Designing a nanobody against a Streptomyces ACT domain protein

The target is an ACT domain-containing protein from Streptomyces, and the sequence used may be just one domain of it. The site spans a helix, the loop after it and neighbouring strands.

Target: MDHYIVSADLVPGNRSTSLRIMATLHSRNADIHEVSFRRRPAGTSVFSAVVCADPERLDHLVAALGRLVHVTGVTARRTPQVLRQP

Starting nanobody: QVQLQESGGGLVQPGGSLRLSCAASGFTSSIQVERWYRQAPGEEREFVAFIYIRLGVTNYADSVKGRFTISRDNGKNTLYLQMNSLKPEDTAVYFCVARTATGRESWGQGTQVTVSS

Predicted starting complex, target first:
């Protein structure tokens, strides 16, 4: 299993989509190590999660997130394992 | 670097159909997501649809869901937007956009779609 950053772009001004993303991650038992939410100056938002998964499970997460209402994009990339933060 | 070229725009009557194409060239293997955006005169750009290329996962803006279909021919590196049941409100310049895993985006020059009787 490897660590991945999964990022979902969101329509501006929609607050409920972050809740749906967390619910989706929870319902699929994602092994979440980090979560971040960033609001960009243009009003768009990015929800990111660092997850530990195998490729098949990652694919299922990406597919589920990409089908959520008001999600305008999903990307995924491998990242070094994050064990602690300074 | 990725370059994008849209085509297929034109004038169509309300209720009509049109298919847009976006040909990608350059370092296309780095692209994870492709999108369509549109911009009407005097308005900000509006998200229309995206596709996550590897899995074929798609999503749409509420205003076009059920009428528009995004698809991709991976062998030709060509993105499509099939637009059915067109309305005057769909009149805009349509842009395709490609995004890599690191977040780099490339935009096409746009193609005009006009829905008018």
């Amino acid at each position: 299993m490897d660590h991945y950053i999964v990022s979902a772009d969101l329509v501006p001004g929609n607050r409920s989509t972050s809740l749906r993303i967390m619910a989706t991650l929870h319902s699929r038992n994602a092994d979440i190590h980090e979560v971040s939410f960033r609001r960009r100056p243009a009003g768009t938002s990015v929800f990111s999660a660092v997850v530990c998964a195998d490729p098949e499970r990652l694919d299922h997460l990406v597919a589920a997130l990409g089908r959520l209402v008001h999600v305008t994009g999903v990307t995924a990339r491998r990242t070094p394992q994050v064990l602690r933060q300074p | 670097q990725v370059q994008l070229q849209e085509s297929g725009g034109g004038l169509v009557q309300p209720g009509g159909s049109l298919r847009l194409s976006c040909a990608a060239s350059g370092f296309t293997s780095s692209i994870q997501v492709e999108r369509w955006y549109r911009q009407a005169p005097g308005e900000e750009r509006e998200f229309v649809a995206f596709i996550y290329i590897r899995l074929g996962v798609t999503n749409y803006a509420d205003s076009v869901k059920g009428r528009f279909t995004i698809s991709r021919d991976n062998g030709k590196n060509t993105l499509y937007l099939q637009m059915n049941s067109l309305k005057p409100e769909d009149t805009a310049v349509y842009f395709c956009v490609a995004r890599t895993a690191t977040g780099r985006e490339s935009w096409g020059q746009g193609t005009q779609v006009t829905v008018s009787s």

Numbering is sequential along each chain and follows no antibody scheme. On the target, the helix presents D59, V62, A63, G66 and R67, the loop L68 and V71, and the strands D9 and T72 through R77. All structures and binding effects here are computed, not measured, and may be mistaken. Each design is made from and compared with the best so far, called the parent.

1. Q: What does R to D at position 54, in CDR2, do?

A: The design is expected to be a much weaker binder. The parent's R54 forms a salt bridge with target D59, while the mutant has no reliable pose. Aspartate probably turns that attraction into repulsion.

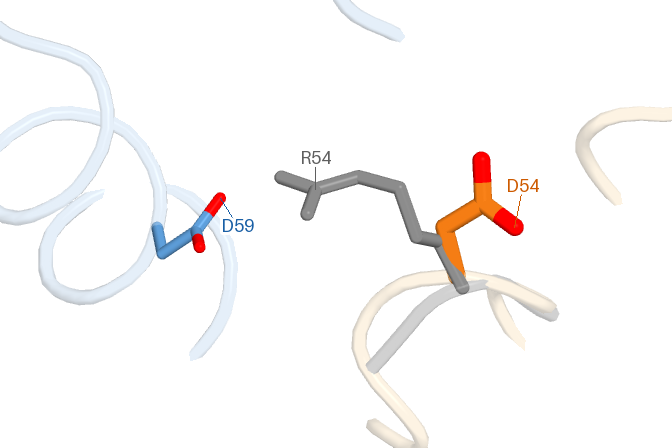
R to D at position 54 near target D59, overlaid on the parent's pose, with the old side chain gray, the new one orange and the target blue. Each close-up shows one of several predicted models, with close polar atoms joined by dashes; the text goes by what most predictions agree on, which may be fewer bonds.

2. Q: What about R to N at position 35, in CDR1, with R to Y at position 54?

A: Much weaker binding is predicted. The parent's R35 pairs with target D9 and hydrogen-bonds to the backbone of target T72. With both arginines gone, the nanobody cannot be placed confidently. Lost salt bridges are a plausible cause, though neither mutation is isolated.

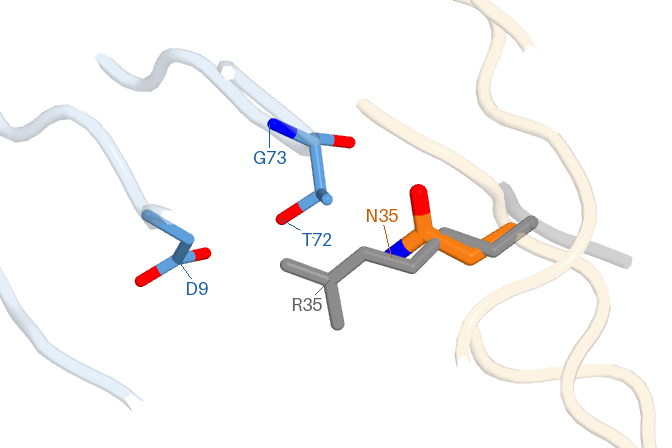
R to N at position 35, with target D9, T72 and G73.

3. Q: How does R to L at position 54 fare with R to Y at position 99, in CDR3?

A: This is also expected to be a far weaker binder. The parent's R99 forms a salt bridge with target D9 but lies near the like-charged target R40. Neither replacement can form a salt bridge, although the uncertain pose leaves their separate effects unknown.

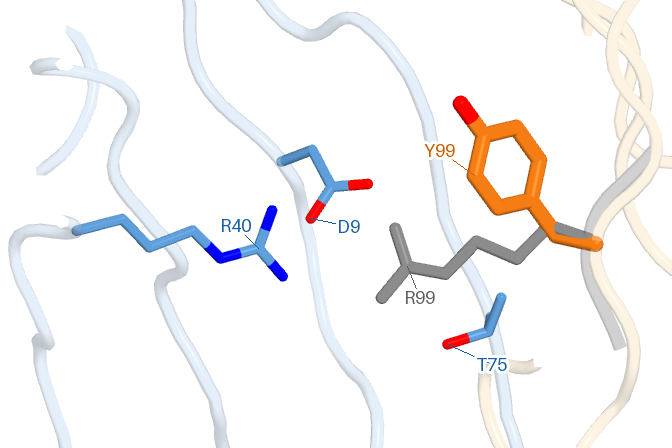
R to Y at position 99, overlaid on the parent's pose, with target D9, R40 and T75.

4. Q: What if L to Y at position 55, in CDR2, accompanies R to H at position 99?

A: A much weaker binder is expected. The parent's L55 rests against D59 and V62 of the target helix. Tyrosine may be too bulky there, or histidine may suit target D9 poorly, but no dependable pose emerges to settle it.

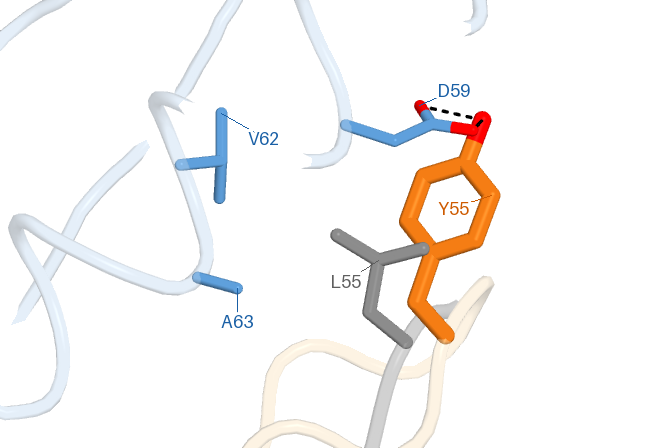
L to Y at position 55, with target D59, V62 and A63.

5. Q: What follows from R to P at position 35 and Y to R at position 52, in CDR2?

A: Predicted binding falls sharply. The parent's Y52 covers target V62 and V74, a nonpolar patch that probably disfavors a charge. Proline gives up the salt bridge to target D9 and may distort the nanobody's strand. The mutant's placement is unresolved.

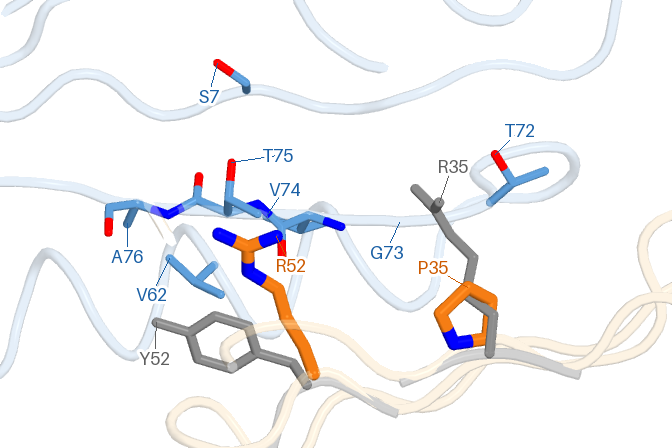
Y to R at position 52 and R to P at position 35, overlaid on the parent's pose, with target residues including V62, T72 and V74.

6. Q: What about V to N at position 33, in CDR1, with R to E at position 104, in CDR3?

A: This design is expected to be a much stronger binder, and it becomes the parent with both mutations. Binder V33 only grazed target V74 and T75, whereas N33 hydrogen-bonds to the V74 backbone. Binder R99 also gains packing against target T75, while binder F50 loses contact with target G66. Position 104 makes no lasting contact either way, so the new hydrogen bond is the likelier explanation.

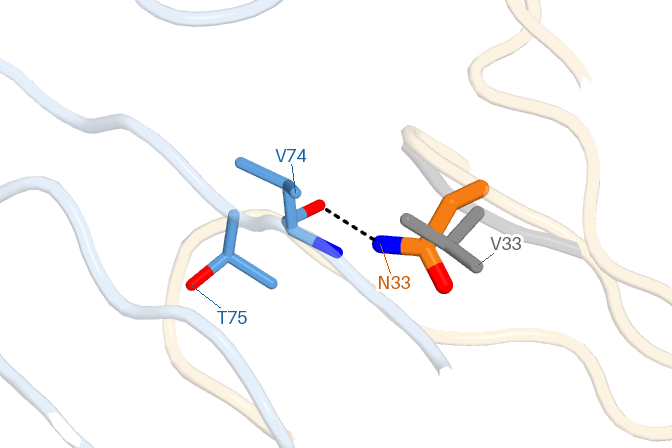
V to N at position 33, with target V74 and T75.

7. Q: How do N to L at position 59, in CDR2, and T to V at position 100, in CDR3, fare together?

A: They are expected to give a far weaker binder. The parent's N59 hydrogen-bonds to the target backbone at G66, L68 and V71, while its T100 only brushes target T75. Leucine's side chain cannot make those bonds, which makes it the main suspect, though the mutant has no trustworthy pose.

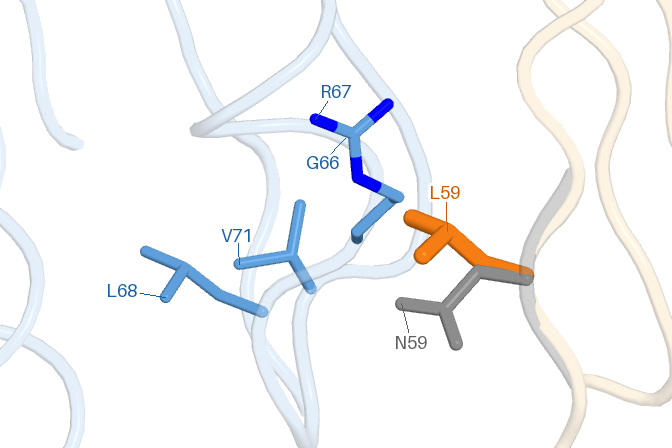
N to L at position 59, overlaid on the parent's pose, with target G66, R67, L68 and V71.

8. Q: What happens with N to Y at position 33 and F to M at position 50, in CDR2?

A: Binding is predicted to be much weaker, with no clear pose. The parent's F50 lies on target T72, G73 and V74, where glycine leaves room for a flat ring. Losing that ring, the small amide at position 33, or both could be responsible.

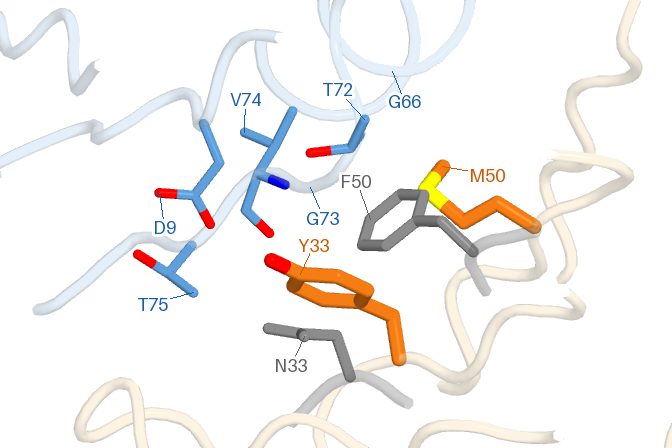
F to M at position 50 and N to Y at position 33, with target D9, G66 and T72 through T75.

9. Q: What does R to W at position 35 do?

A: The design is expected to be a weaker binder. Tryptophan hydrogen-bonds to the backbone of target T72 and lies against target G73, and binder R99 is no longer close to target R40. These changes apparently do not repay the lost salt bridge to target D9.

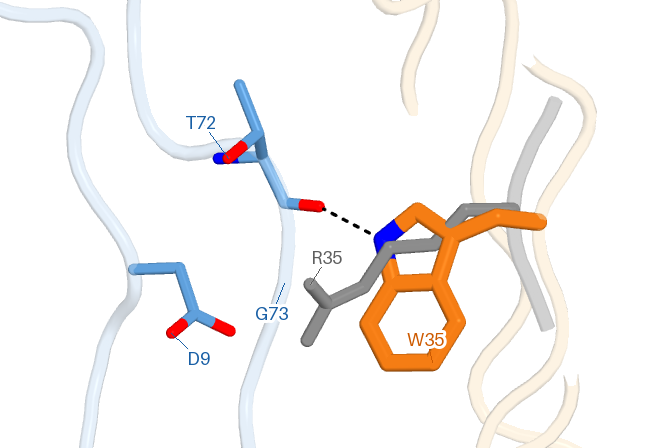
R to W at position 35, with target D9, T72 and G73.

10. Q: What about V to K at position 57, in CDR2, with A to W at position 101, in CDR3?

A: A far weaker binder is expected. The parent's V57 sits against target A63, G66 and R67, and its A101 skims target T75 through R77. Either larger side chain might crowd the interface, but the pose is too uncertain to tell.

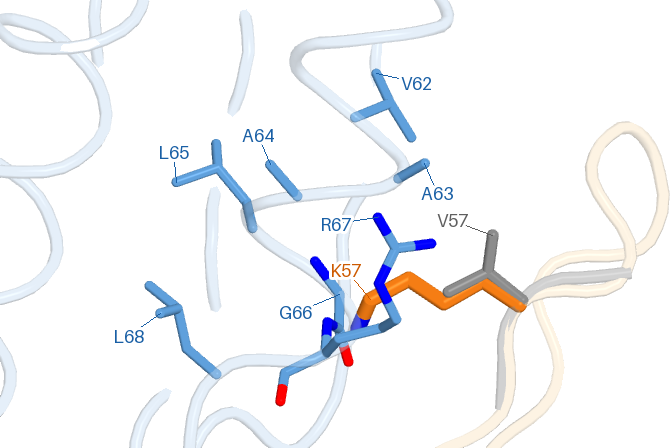
V to K at position 57, overlaid on the parent's pose, with target V62 through L68.

11. Q: What happens on reverting N to V at position 33?

A: The result is expected to be a much weaker binder. The hydrogen bond to target V74 disappears, and binder F50 trades its contact with V74 for target G66 and V71. Since binder E104 stays, this isolates N33 as a major contributor to the predicted binding.

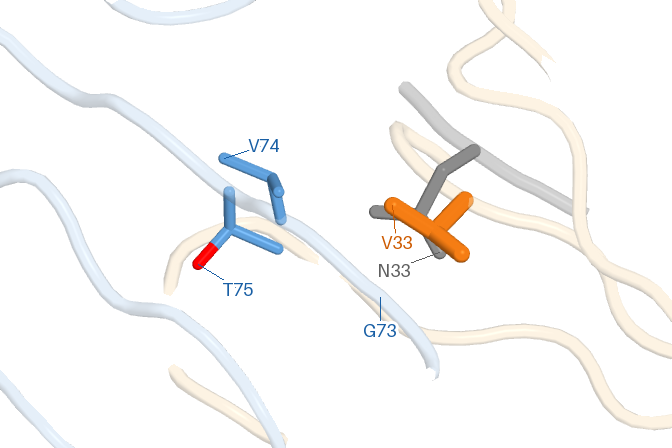
N to V at position 33, with target G73, V74 and T75.

12. Q: How does S to F at position 29, in CDR1, fare?

A: Predicted binding is about the same. Neither side chain stays in contact with the target, so the ring seems to add nothing. The parent keeps serine.

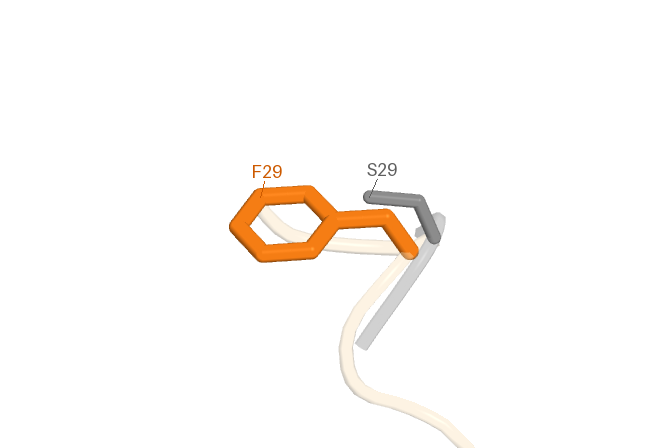
S to F at position 29, with no target residue near enough to draw.

13. Q: What does N to D at position 59 do?

A: This is expected to be a far weaker binder, and its placement is uncertain. Aspartate resembles asparagine in shape, but its side chain cannot donate hydrogen bonds. The target's backbone carbonyls at the helix end probably need a donor.

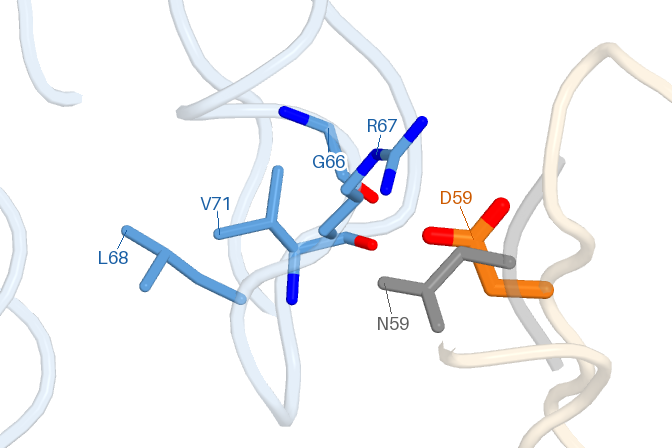
N to D at position 59, with target G66, R67, L68 and V71.

14. Q: And N to T at position 59?

A: Again a much weaker binder is expected, without a reliable pose. Threonine can donate a hydrogen bond, but it is shorter and branched. It probably cannot span the backbone of target G66, L68 and V71 as the amide does.

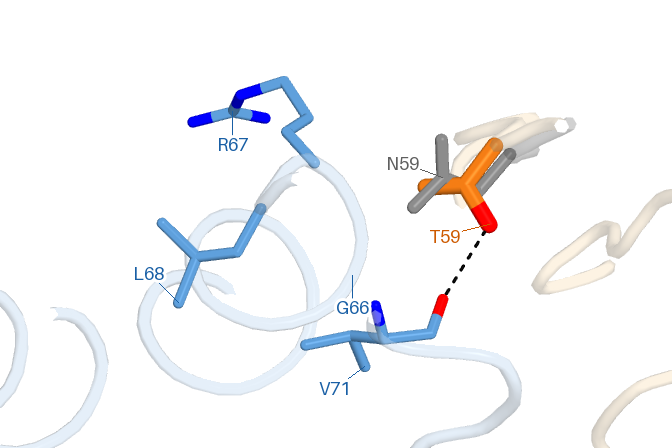
N to T at position 59, with target G66, R67, L68 and V71.

15. Q: What about T to V at position 58, in CDR2?

A: A comparable binder is expected, and the parent stays. Threonine lightly touches target G66, and the similarly shaped valine brushes G66 and R67. The hydroxyl appears unimportant here.

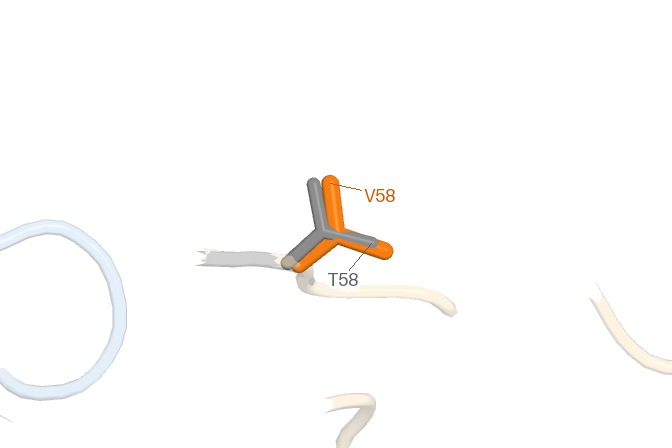
T to V at position 58, with no target residue near enough to draw.

16. Q: What follows from R to G at position 54?

A: The design is expected to be a weaker binder. Glycine loses the salt bridge to target D59 and makes no lasting contact. The penalty is milder than aspartate's in the earlier parent, consistent with removing attraction without adding repulsion.

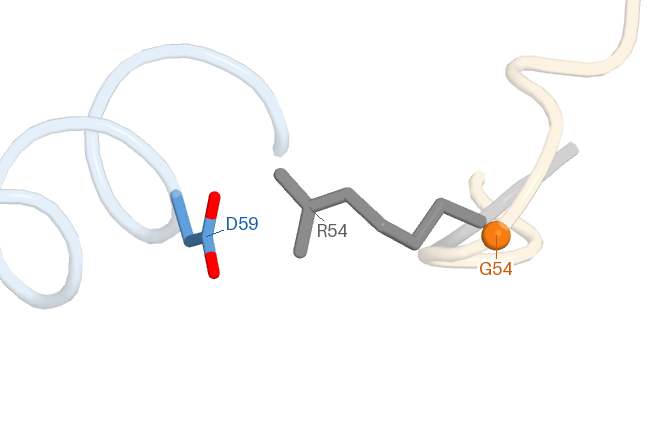
R to G at position 54, with target D59.

17. Q: What does R to Q at position 99 do?

A: This design is expected to be a stronger binder, and the mutation is kept. Glutamine replaces the salt bridge to target D9 with a hydrogen bond and still rests on target T75. Being neutral, it probably relieves repulsion from target R40, while binder R35 still pairs with D9. Binder R35 also gains packing on target T72, as do binder F50 and N59 on target G66. Tyrosine and histidine at position 99 came with other mutations, so whether neutrality alone suffices is unknown.

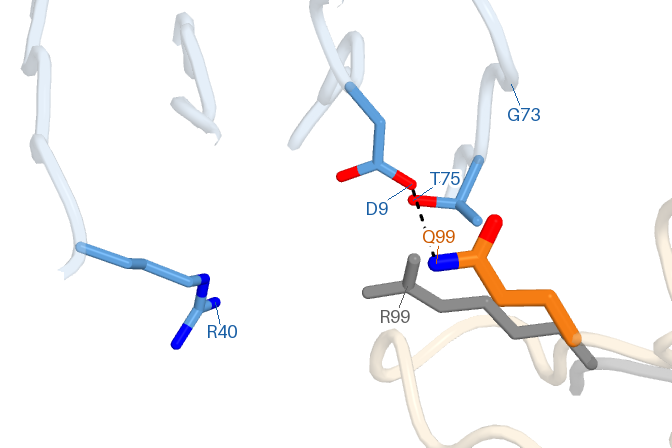
R to Q at position 99, with target D9, R40, G73 and T75.

The best design carries V to N at position 33, R to Q at position 99 and R to E at position 104. It is expected to be a much stronger binder than the starting nanobody, and its interface is modelled with confidence.

Final nanobody: QVQLQESGGGLVQPGGSLRLSCAASGFTSSIQNERWYRQAPGEEREFVAFIYIRLGVTNYADSVKGRFTISRDNGKNTLYLQMNSLKPEDTAVYFCVAQTATGEESWGQGTQVTVSS

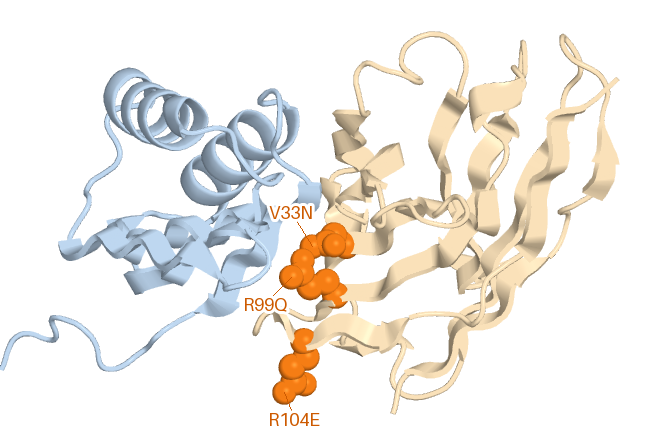
The final complex, with the target pale blue, the nanobody pale orange and side chains that differ from the start as orange spheres.

The predictions favor amides that hydrogen-bond to the target's backbone: binder Q32 to A76, N33 to V74, and N59 to G66, L68 and V71. They favor binder R35 and R54 opposite target D9 and D59, with neutral Q99 where target D9 and R40 are both close. Binder F47, F50 and Y52 supply aromatic packing, chiefly on the target strand, while aliphatic L55 and V57 meet the helix, though none of these was changed alone. The predictions disfavor removing either salt-bridging arginine, placing an acid opposite target D59, and replacing the asparagine at binder position 33 or 59, even with a side chain of similar size.